A binder for this site on an acetyltransferase from Pseudomonadota faces a mixed chemical problem. The largely helical surface sets leucine, alanine and cysteine among glutamines and charged side chains, so covering its nonpolar parts risks stripping water from polar groups that then need new partners.

Target sequence: MTDYQWLTAQQAQAELPALCAVLDGCIAEGASIGFIQRDPELLRHFWQDALLSLACGDKQLLVARIEGRIVALAMPANGAHRGEIIKLLVHPDARRRGIARQLMCRAEQKAWQAGRSLLVLDTRSGDIAESLYLQLGWQVAGQIPACARSTAGDLDTTTLMYKQHSG

Starting minibinder, 72 residues: QRFARRAKGKLGVSLSEETKDTYLFEVAYRDKNGDVQVEQVRLPRPKGDSDEDIENYAEYIFLIFLKKVKSQ

In silico complex, binder last:
């Protein structure tokens, strides 16, 4: 039912409108993902910049499809020994199907197979995503108060998390 | 990333695919309008077929596209 695919920069370019739609849907629901307005040009610019990073391997993009339609994504960023999950987005219409868990498991495995020993992420404190990461074995490194501005204009606390690849 | 080159905000290049006969590189660059274009460059596998040969390809492609970006 749900198909998972790692996209090349060329494939991501071909899917730019669908990628923008996932981002837009999450912003409309108030996701804390670094956007305070549903500005189509800002969303397009984000994905345009992502194409550069995909083409040189600094970032990777995993999508989930239902009946051919992209409904969710995870975006790892690569460092030397450390990786980061900089986006995990599930369109509101596709939630509660285990997609976020599957995206994370696949992104983690790809990072371990590439030789990363540490993954990091940040998330809005108290979000359902924080609970998912705890269930997946991520640990809290700390919290930063007033770290991110919400779409409503409030300042939210950020939880910093990490996961080590134990051998 | 192996066999990759980048100019932040302007250009990214890396090896995308290997076949028995060729290497395929993916290239993304920002054009004069601020839009990012994605191209593919396929080059034959050299007879020696070493990691150094692949790295030389990546540098060659990077320099060609860097010149293109600077001349826009």
């Amino acid at each position: 039912m749900t198909d998972y695919q790692w996209l090349t920069a060329q494939q991501a370019q071909a899917e730019l409108p669908a990628l923008c739609a996932v981002l837009d849907g999450c912003i409309a629901e108030g996701a804390s993902i670094g956007f305070i307005q549903r500005d189509p040009e800002l969303l397009r610019h984000f994905w345009q910049d992502a194409l550069l990073s995909l083409a040189c391997g600094d970032k990777q993009l995993l999508v989930a499809r239902i009946e051919g339609r992209i409904v969710a994504l995870a975006m790892p960023a690569n460092g030397a020994h450390r990786g980061e999950i900089i986006k995990l987005l599930v369109h509101p219409d596709a939630r509660r199907r285990g997609i976020a868990r599957q995206l994370m498991c696949r992104a983690e495995q790809k990072a371990w197979q590439a030789g990363r020993s540490l993954l990091v992420l940040d998330t809005r404190s108290g979000d359902i995503a924080e609970s998912l990461y705890l269930q997946l074995g991520w640990q809290v490194a700390g919290q930063i108060p007033a770290c991110a501005r919400s779409t409503a204009g409030d300042l939210d606390t950020t939880t910093l998390m990490y996961k080590q690849h134990s051998g | 990333q192996r066999f990759a080159r980048r100019a932040k905000g302007k250009l990214g290049v890396s090896l995308s695919e290997e076949t028995k006969d060729t290497y395929l590189f993916e290239v993304a660059y920002r054009d004069k309008n601020g839009d990012v274009q994605v191209e593919q460059v396929r080059l034959p596998r050299p007879k020696g077929d070493s990691d150094e040969d692949i790295e030389n390809y990546a540098e060659y492609i990077f320099l060609i596209f860097l010149k293109k970006v600077k001349s826009q």

All structures and binding changes described here are computed predictions, not observations. Each round makes one substitution in the incumbent, the best design so far.

### Round 1

Q: In which direction does Q to S at position 37 shift affinity?

A: Downward; affinity likely drops, and the starting design stays. Binder Q37, on strand 4, only grazes target Q13, and the serine variant cannot be placed reliably. So faint a contact does not explain the loss.

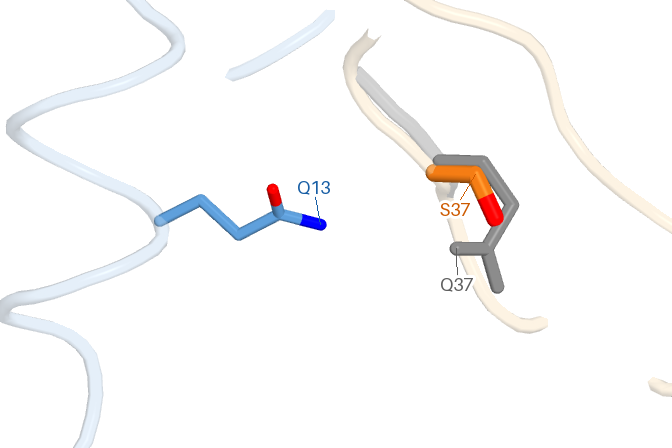
Q to S at position 37 near target Q13, with the old side chain gray, the new one orange and target residues blue. Dashes in these pictures mark polar contacts in a single prediction; the discussion ignores those that don't recur across predictions.

### Round 2

Q: What is the binding consequence of S to L at position 14?

A: Reduced binding is predicted. On strand 2, binder S14 makes a backbone-to-backbone hydrogen bond with target A55, bonds to that backbone through its hydroxyl too, and rests against C56. The leucine variant has no dependable pose, perhaps because the chains run too close here for a bulky side chain.

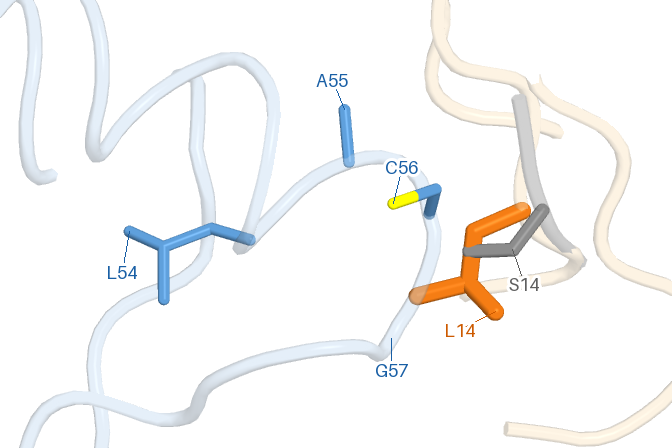
S to L at position 14, with target L54, A55, C56 and G57.

### Round 3

Q: Would you expect S to G at position 14 to destabilise the complex?

A: No, the complex is likely much stabilised, and this variant becomes the incumbent. Binder G14 keeps only the backbone bond to target A55. Elsewhere, binder Q1 gains packing and a hydrogen bond with target N78, binder E26 gains packing on target A55, and binder R6 loses packing on target C56 and D58. Together with the leucine result, this suggests that removing the side chain lets the surfaces settle together.

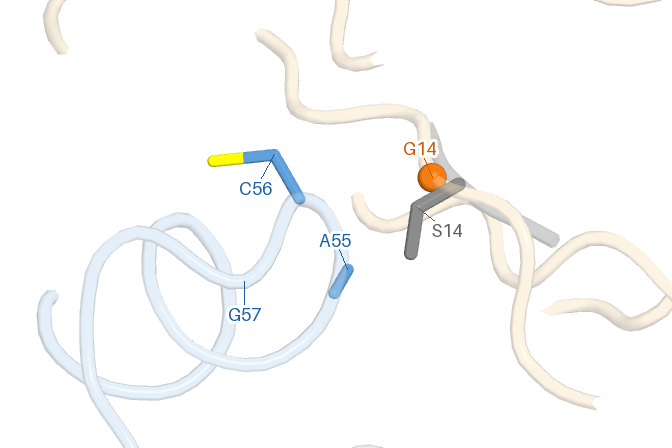
S to G at position 14, with target A55, C56 and G57.

### Round 4

Q: Give a verdict on A to T at position 28: tighter, looser or the same?

A: Looser, by prediction. Binder A28, on strand 3, lays its methyl group against target L52. With threonine the binder sits differently, and the residue has no lasting target contact. A branched, polar group may fit this nonpolar spot poorly.

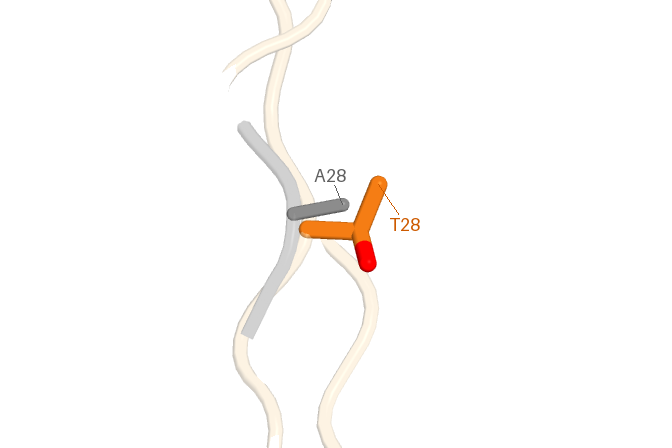
A to T at position 28, with the earlier binder laid onto the new pose.

### Round 5

Q: By your best estimate, does D to P at position 35 strengthen, weaken or preserve binding?

A: It weakens it greatly, by this estimate. Binder D35 forms a salt bridge with target R44, while the variant finds no convincing placement. Proline removes both the charge and a backbone NH, so it may distort strand 4 as well as break the pairing.

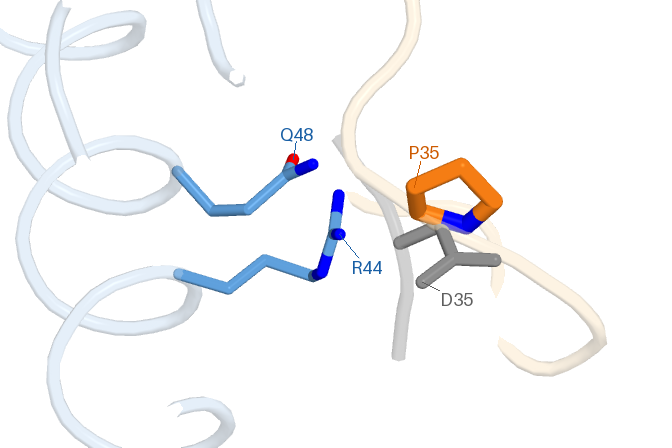
D to P at position 35, with target R44 and Q48.

### Round 6

Q: After D to S at position 53, how well does the binder bind?

A: Probably far better than before, and S53 joins G14 in the incumbent. Neither aspartate nor serine at this helix 1 position holds a target contact, so the interface does not explain the gain. An effect on the binder's own fold or charge is possible.

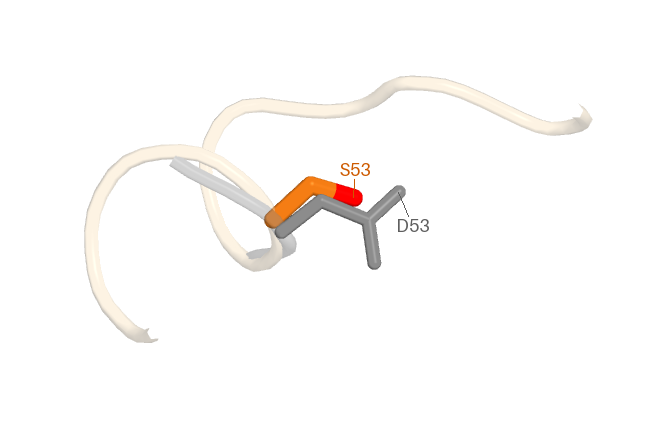
D to S at position 53, with no target residue near enough to draw.

### Round 7

Q: Which way does Q to S at position 1 move affinity?

A: Downward; affinity likely drops steeply. Binder Q1, in the terminal loop, lies against target G57. Serine instead makes a backbone-to-backbone hydrogen bond with target C56, but its short side chain may be unable to replace glutamine's packing.

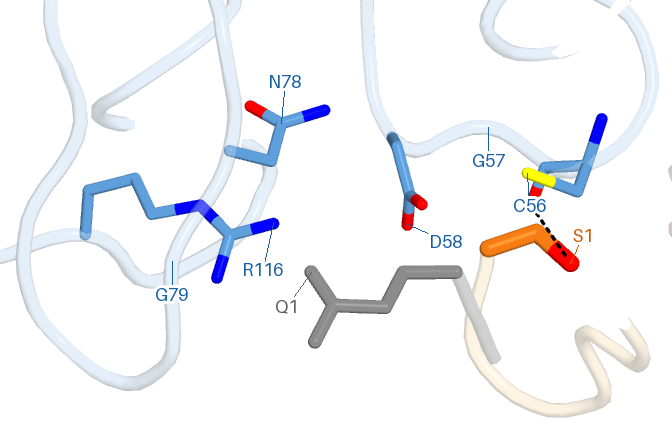
Q to S at position 1, with target C56, G57, D58 and N78.

### Round 8

Q: Summarise what R to E at position 30 does to binding.

A: Predicted binding is greatly reduced. Binder R30, on strand 3, forms a salt bridge with target D49. No trustworthy pose emerges with glutamate, which plausibly turns that attraction into repulsion.

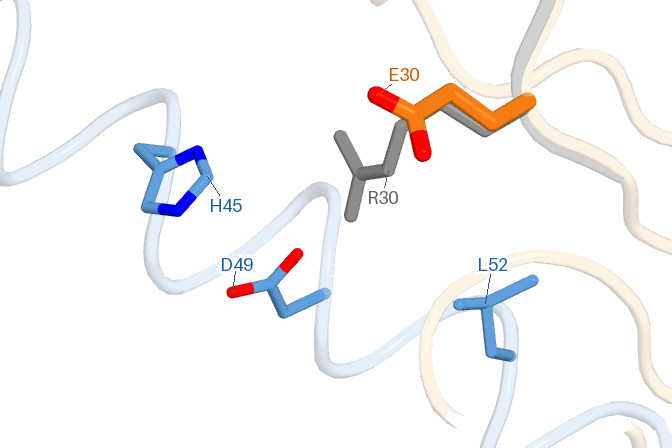
R to E at position 30, with target H45, D49 and L52.

### Round 9

Q: Would you expect Q to R at position 1 to destabilise the complex?

A: Yes, the complex is likely destabilised. Arginine keeps the packing on target G57, adds packing on C56 and hydrogen-bonds to the A55 backbone. These added contacts do not account for the decline, though partly burying a charge could carry a cost.

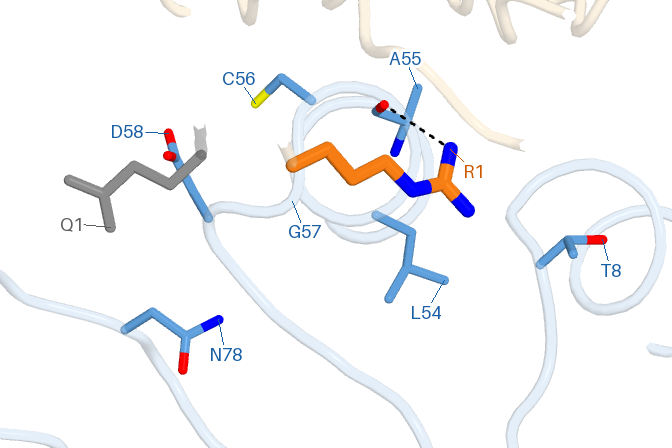
Q to R at position 1, with target A55, C56, G57 and N78.

### Round 10

Q: Is binding tighter, looser or the same with A to S at position 28?

A: Much looser, as modelled. Binder A28 sits against target L52, whereas the serine variant's placement is uncertain. Serine is smaller than threonine yet also loses, which points to their shared hydroxyl more than to bulk.

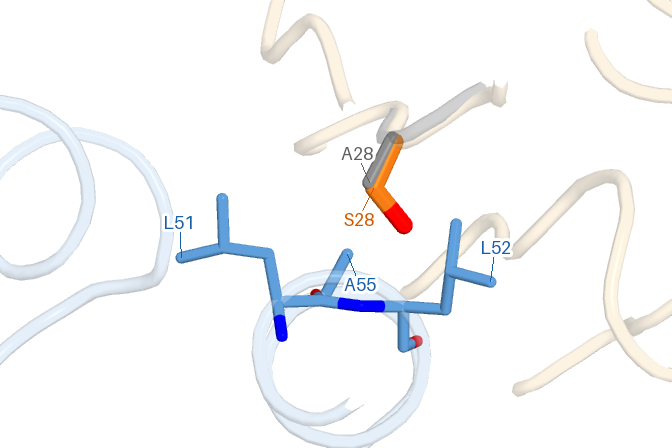
A to S at position 28, laid onto the earlier pose, with target L51, L52 and A55.

### Round 11

Q: Would you estimate that Q to Y at position 1 strengthens, weakens or preserves binding?

A: It roughly preserves it, by this estimate, and the incumbent keeps Q1. Tyrosine trades packing on target G57 for a backbone bond with C56. Serine makes the same trade and fares far worse, so a large, uncharged side chain may be what matters.

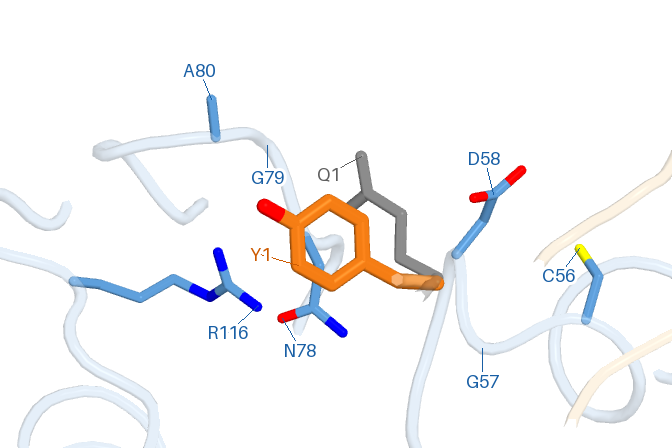
Q to Y at position 1, with target C56, G57, N78 and R116.

### Round 12

Q: How well does the binder bind after V to N at position 36?

A: Probably far less well. Binder V36, on strand 4, nestles against target Q48, L51 and L52, while its backbone hydrogen-bonds to Q13 and Q48. The asparagine variant cannot be positioned with confidence. Its amide presumably gives up water without finding a partner among the leucines.

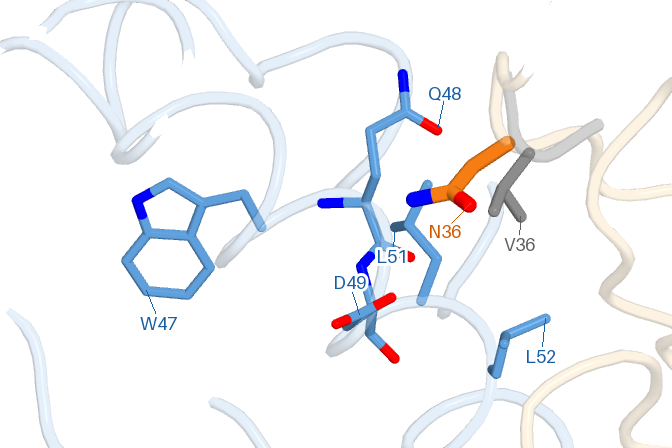
V to N at position 36, laid onto the earlier pose, with target Q48, L51 and L52.

### Round 13

Q: Predict the direction in which S to F at position 16 shifts affinity.

A: Neither direction; affinity is likely about unchanged, and S16 stays. This strand 2 serine only brushes target T8, while phenylalanine packs against it. Contact with one small polar residue seems to add little.

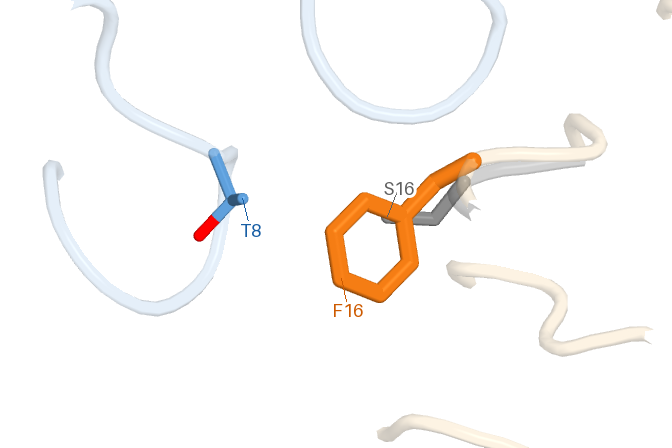
S to F at position 16, with target T8.

### Round 14

Q: What does R to Y at position 6 mean for binding?

A: Sharply reduced binding is expected. Binder R6, on strand 1, forms a salt bridge with target D58, whereas tyrosine keeps no consistent target contact. Losing the charge pair is the likely cause.

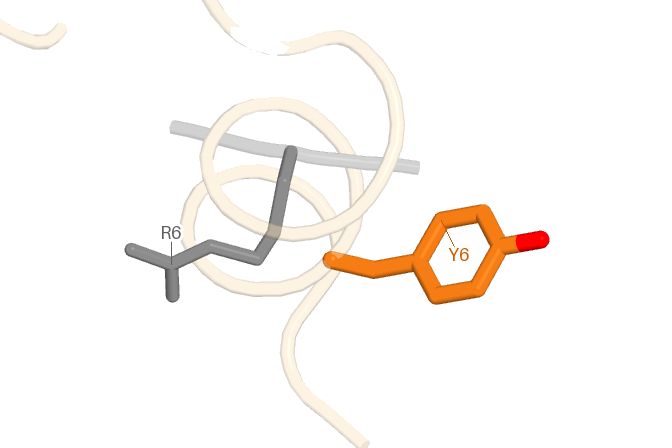
R to Y at position 6, with the earlier binder laid onto the new pose.

### Round 15

Q: Would you expect G to V at position 9 to destabilise the complex?

A: Yes, it is likely much destabilised. Both residues merely skim target L52, but with valine, binder A4 loses its packing on target C56. The binder's loop may need a backbone shape that glycine adopts easily and valine resists.

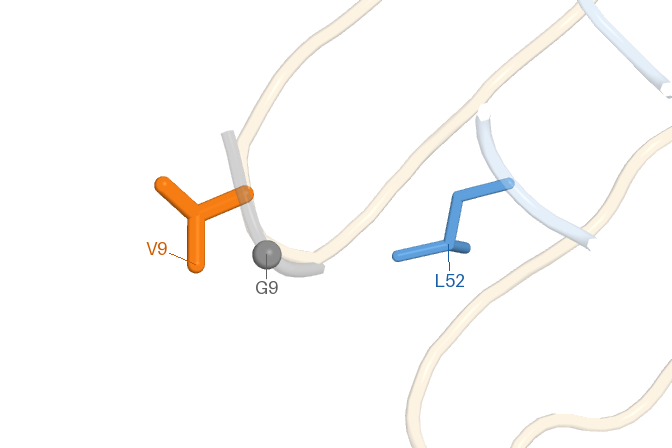
G to V at position 9, with target L52.

### Round 16

Q: What is your verdict on V to W at position 13: tighter, looser or the same?

A: Far looser, by prediction. Either residue on strand 2 makes only glancing contact with target A55 and C56, and the hydrogen bond from binder Q40 to target Q10 disappears. These contacts explain little; the large ring may disturb the binder's own packing.

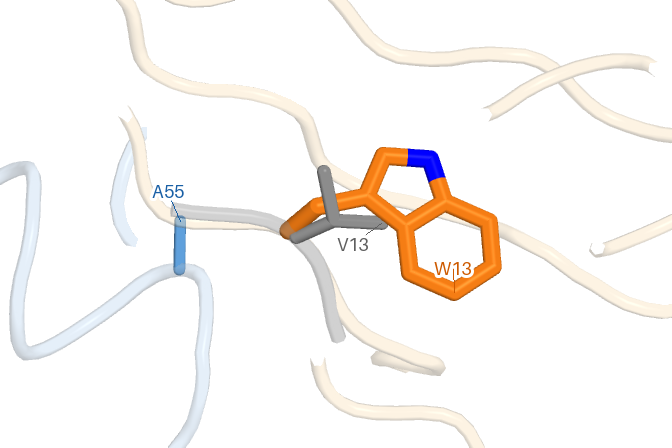
V to W at position 13, with target A55.

### Round 17

Q: By your best estimate, does G to S at position 12 strengthen, weaken or preserve binding?

A: It strengthens it, by this estimate, and S12 enters the incumbent. Binder G12, on strand 2, scarcely reaches target L52, A55 and C56. Serine packs against L52 and C56 and hydrogen-bonds to the L52 backbone. Filling this small gap apparently outweighs losing the bond between binder Q40 and target Q10.

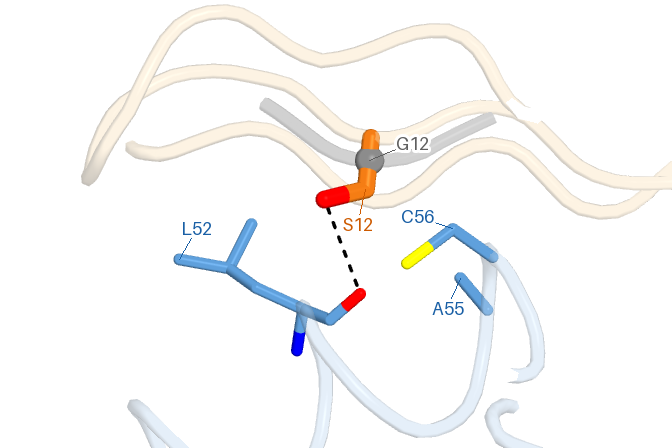
G to S at position 12, with target L52, A55 and C56.

### The resulting design

The best design combines S to G at position 14, D to S at position 53 and G to S at position 12. It is predicted to bind far better than the start, with a confidently modelled interface.

Final sequence: QRFARRAKGKLSVGLSEETKDTYLFEVAYRDKNGDVQVEQVRLPRPKGDSDESIENYAEYIFLIFLKKVKSQ

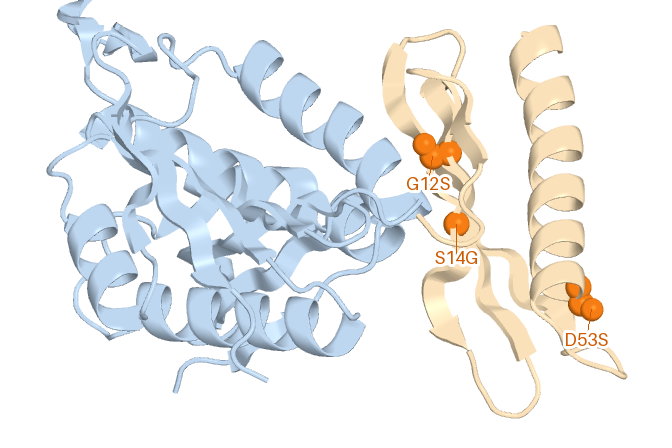
The final complex, with the target pale blue, the binder pale orange and side chains that differ from the start as orange spheres.

### What this target wants

The predictions favor a sheet with a compact nonpolar centre: binder A28, V36 and V38 cover target L51 and L52. Complementary charges surround it, pairing binder R6, R30 and D35 with target D58, D49 and R44, respectively. Binder E26 also hydrogen-bonds to the target backbone at A9 and Q10, though neither it nor V38 is tested by substitution.

On binder strand 2, the predictions favor glycine at 14, where the backbones meet, and serine at 12, where a hydroxyl can reach the target backbone. They also prefer glutamine or tyrosine at 1, glycine at 9, glutamine at 37 and serine at 53, the last two for reasons the contacts do not reveal. They count against polar side chains at binder positions 28 and 36, added bulk at 9, 13 and 14, and substitutions that break the salt bridges.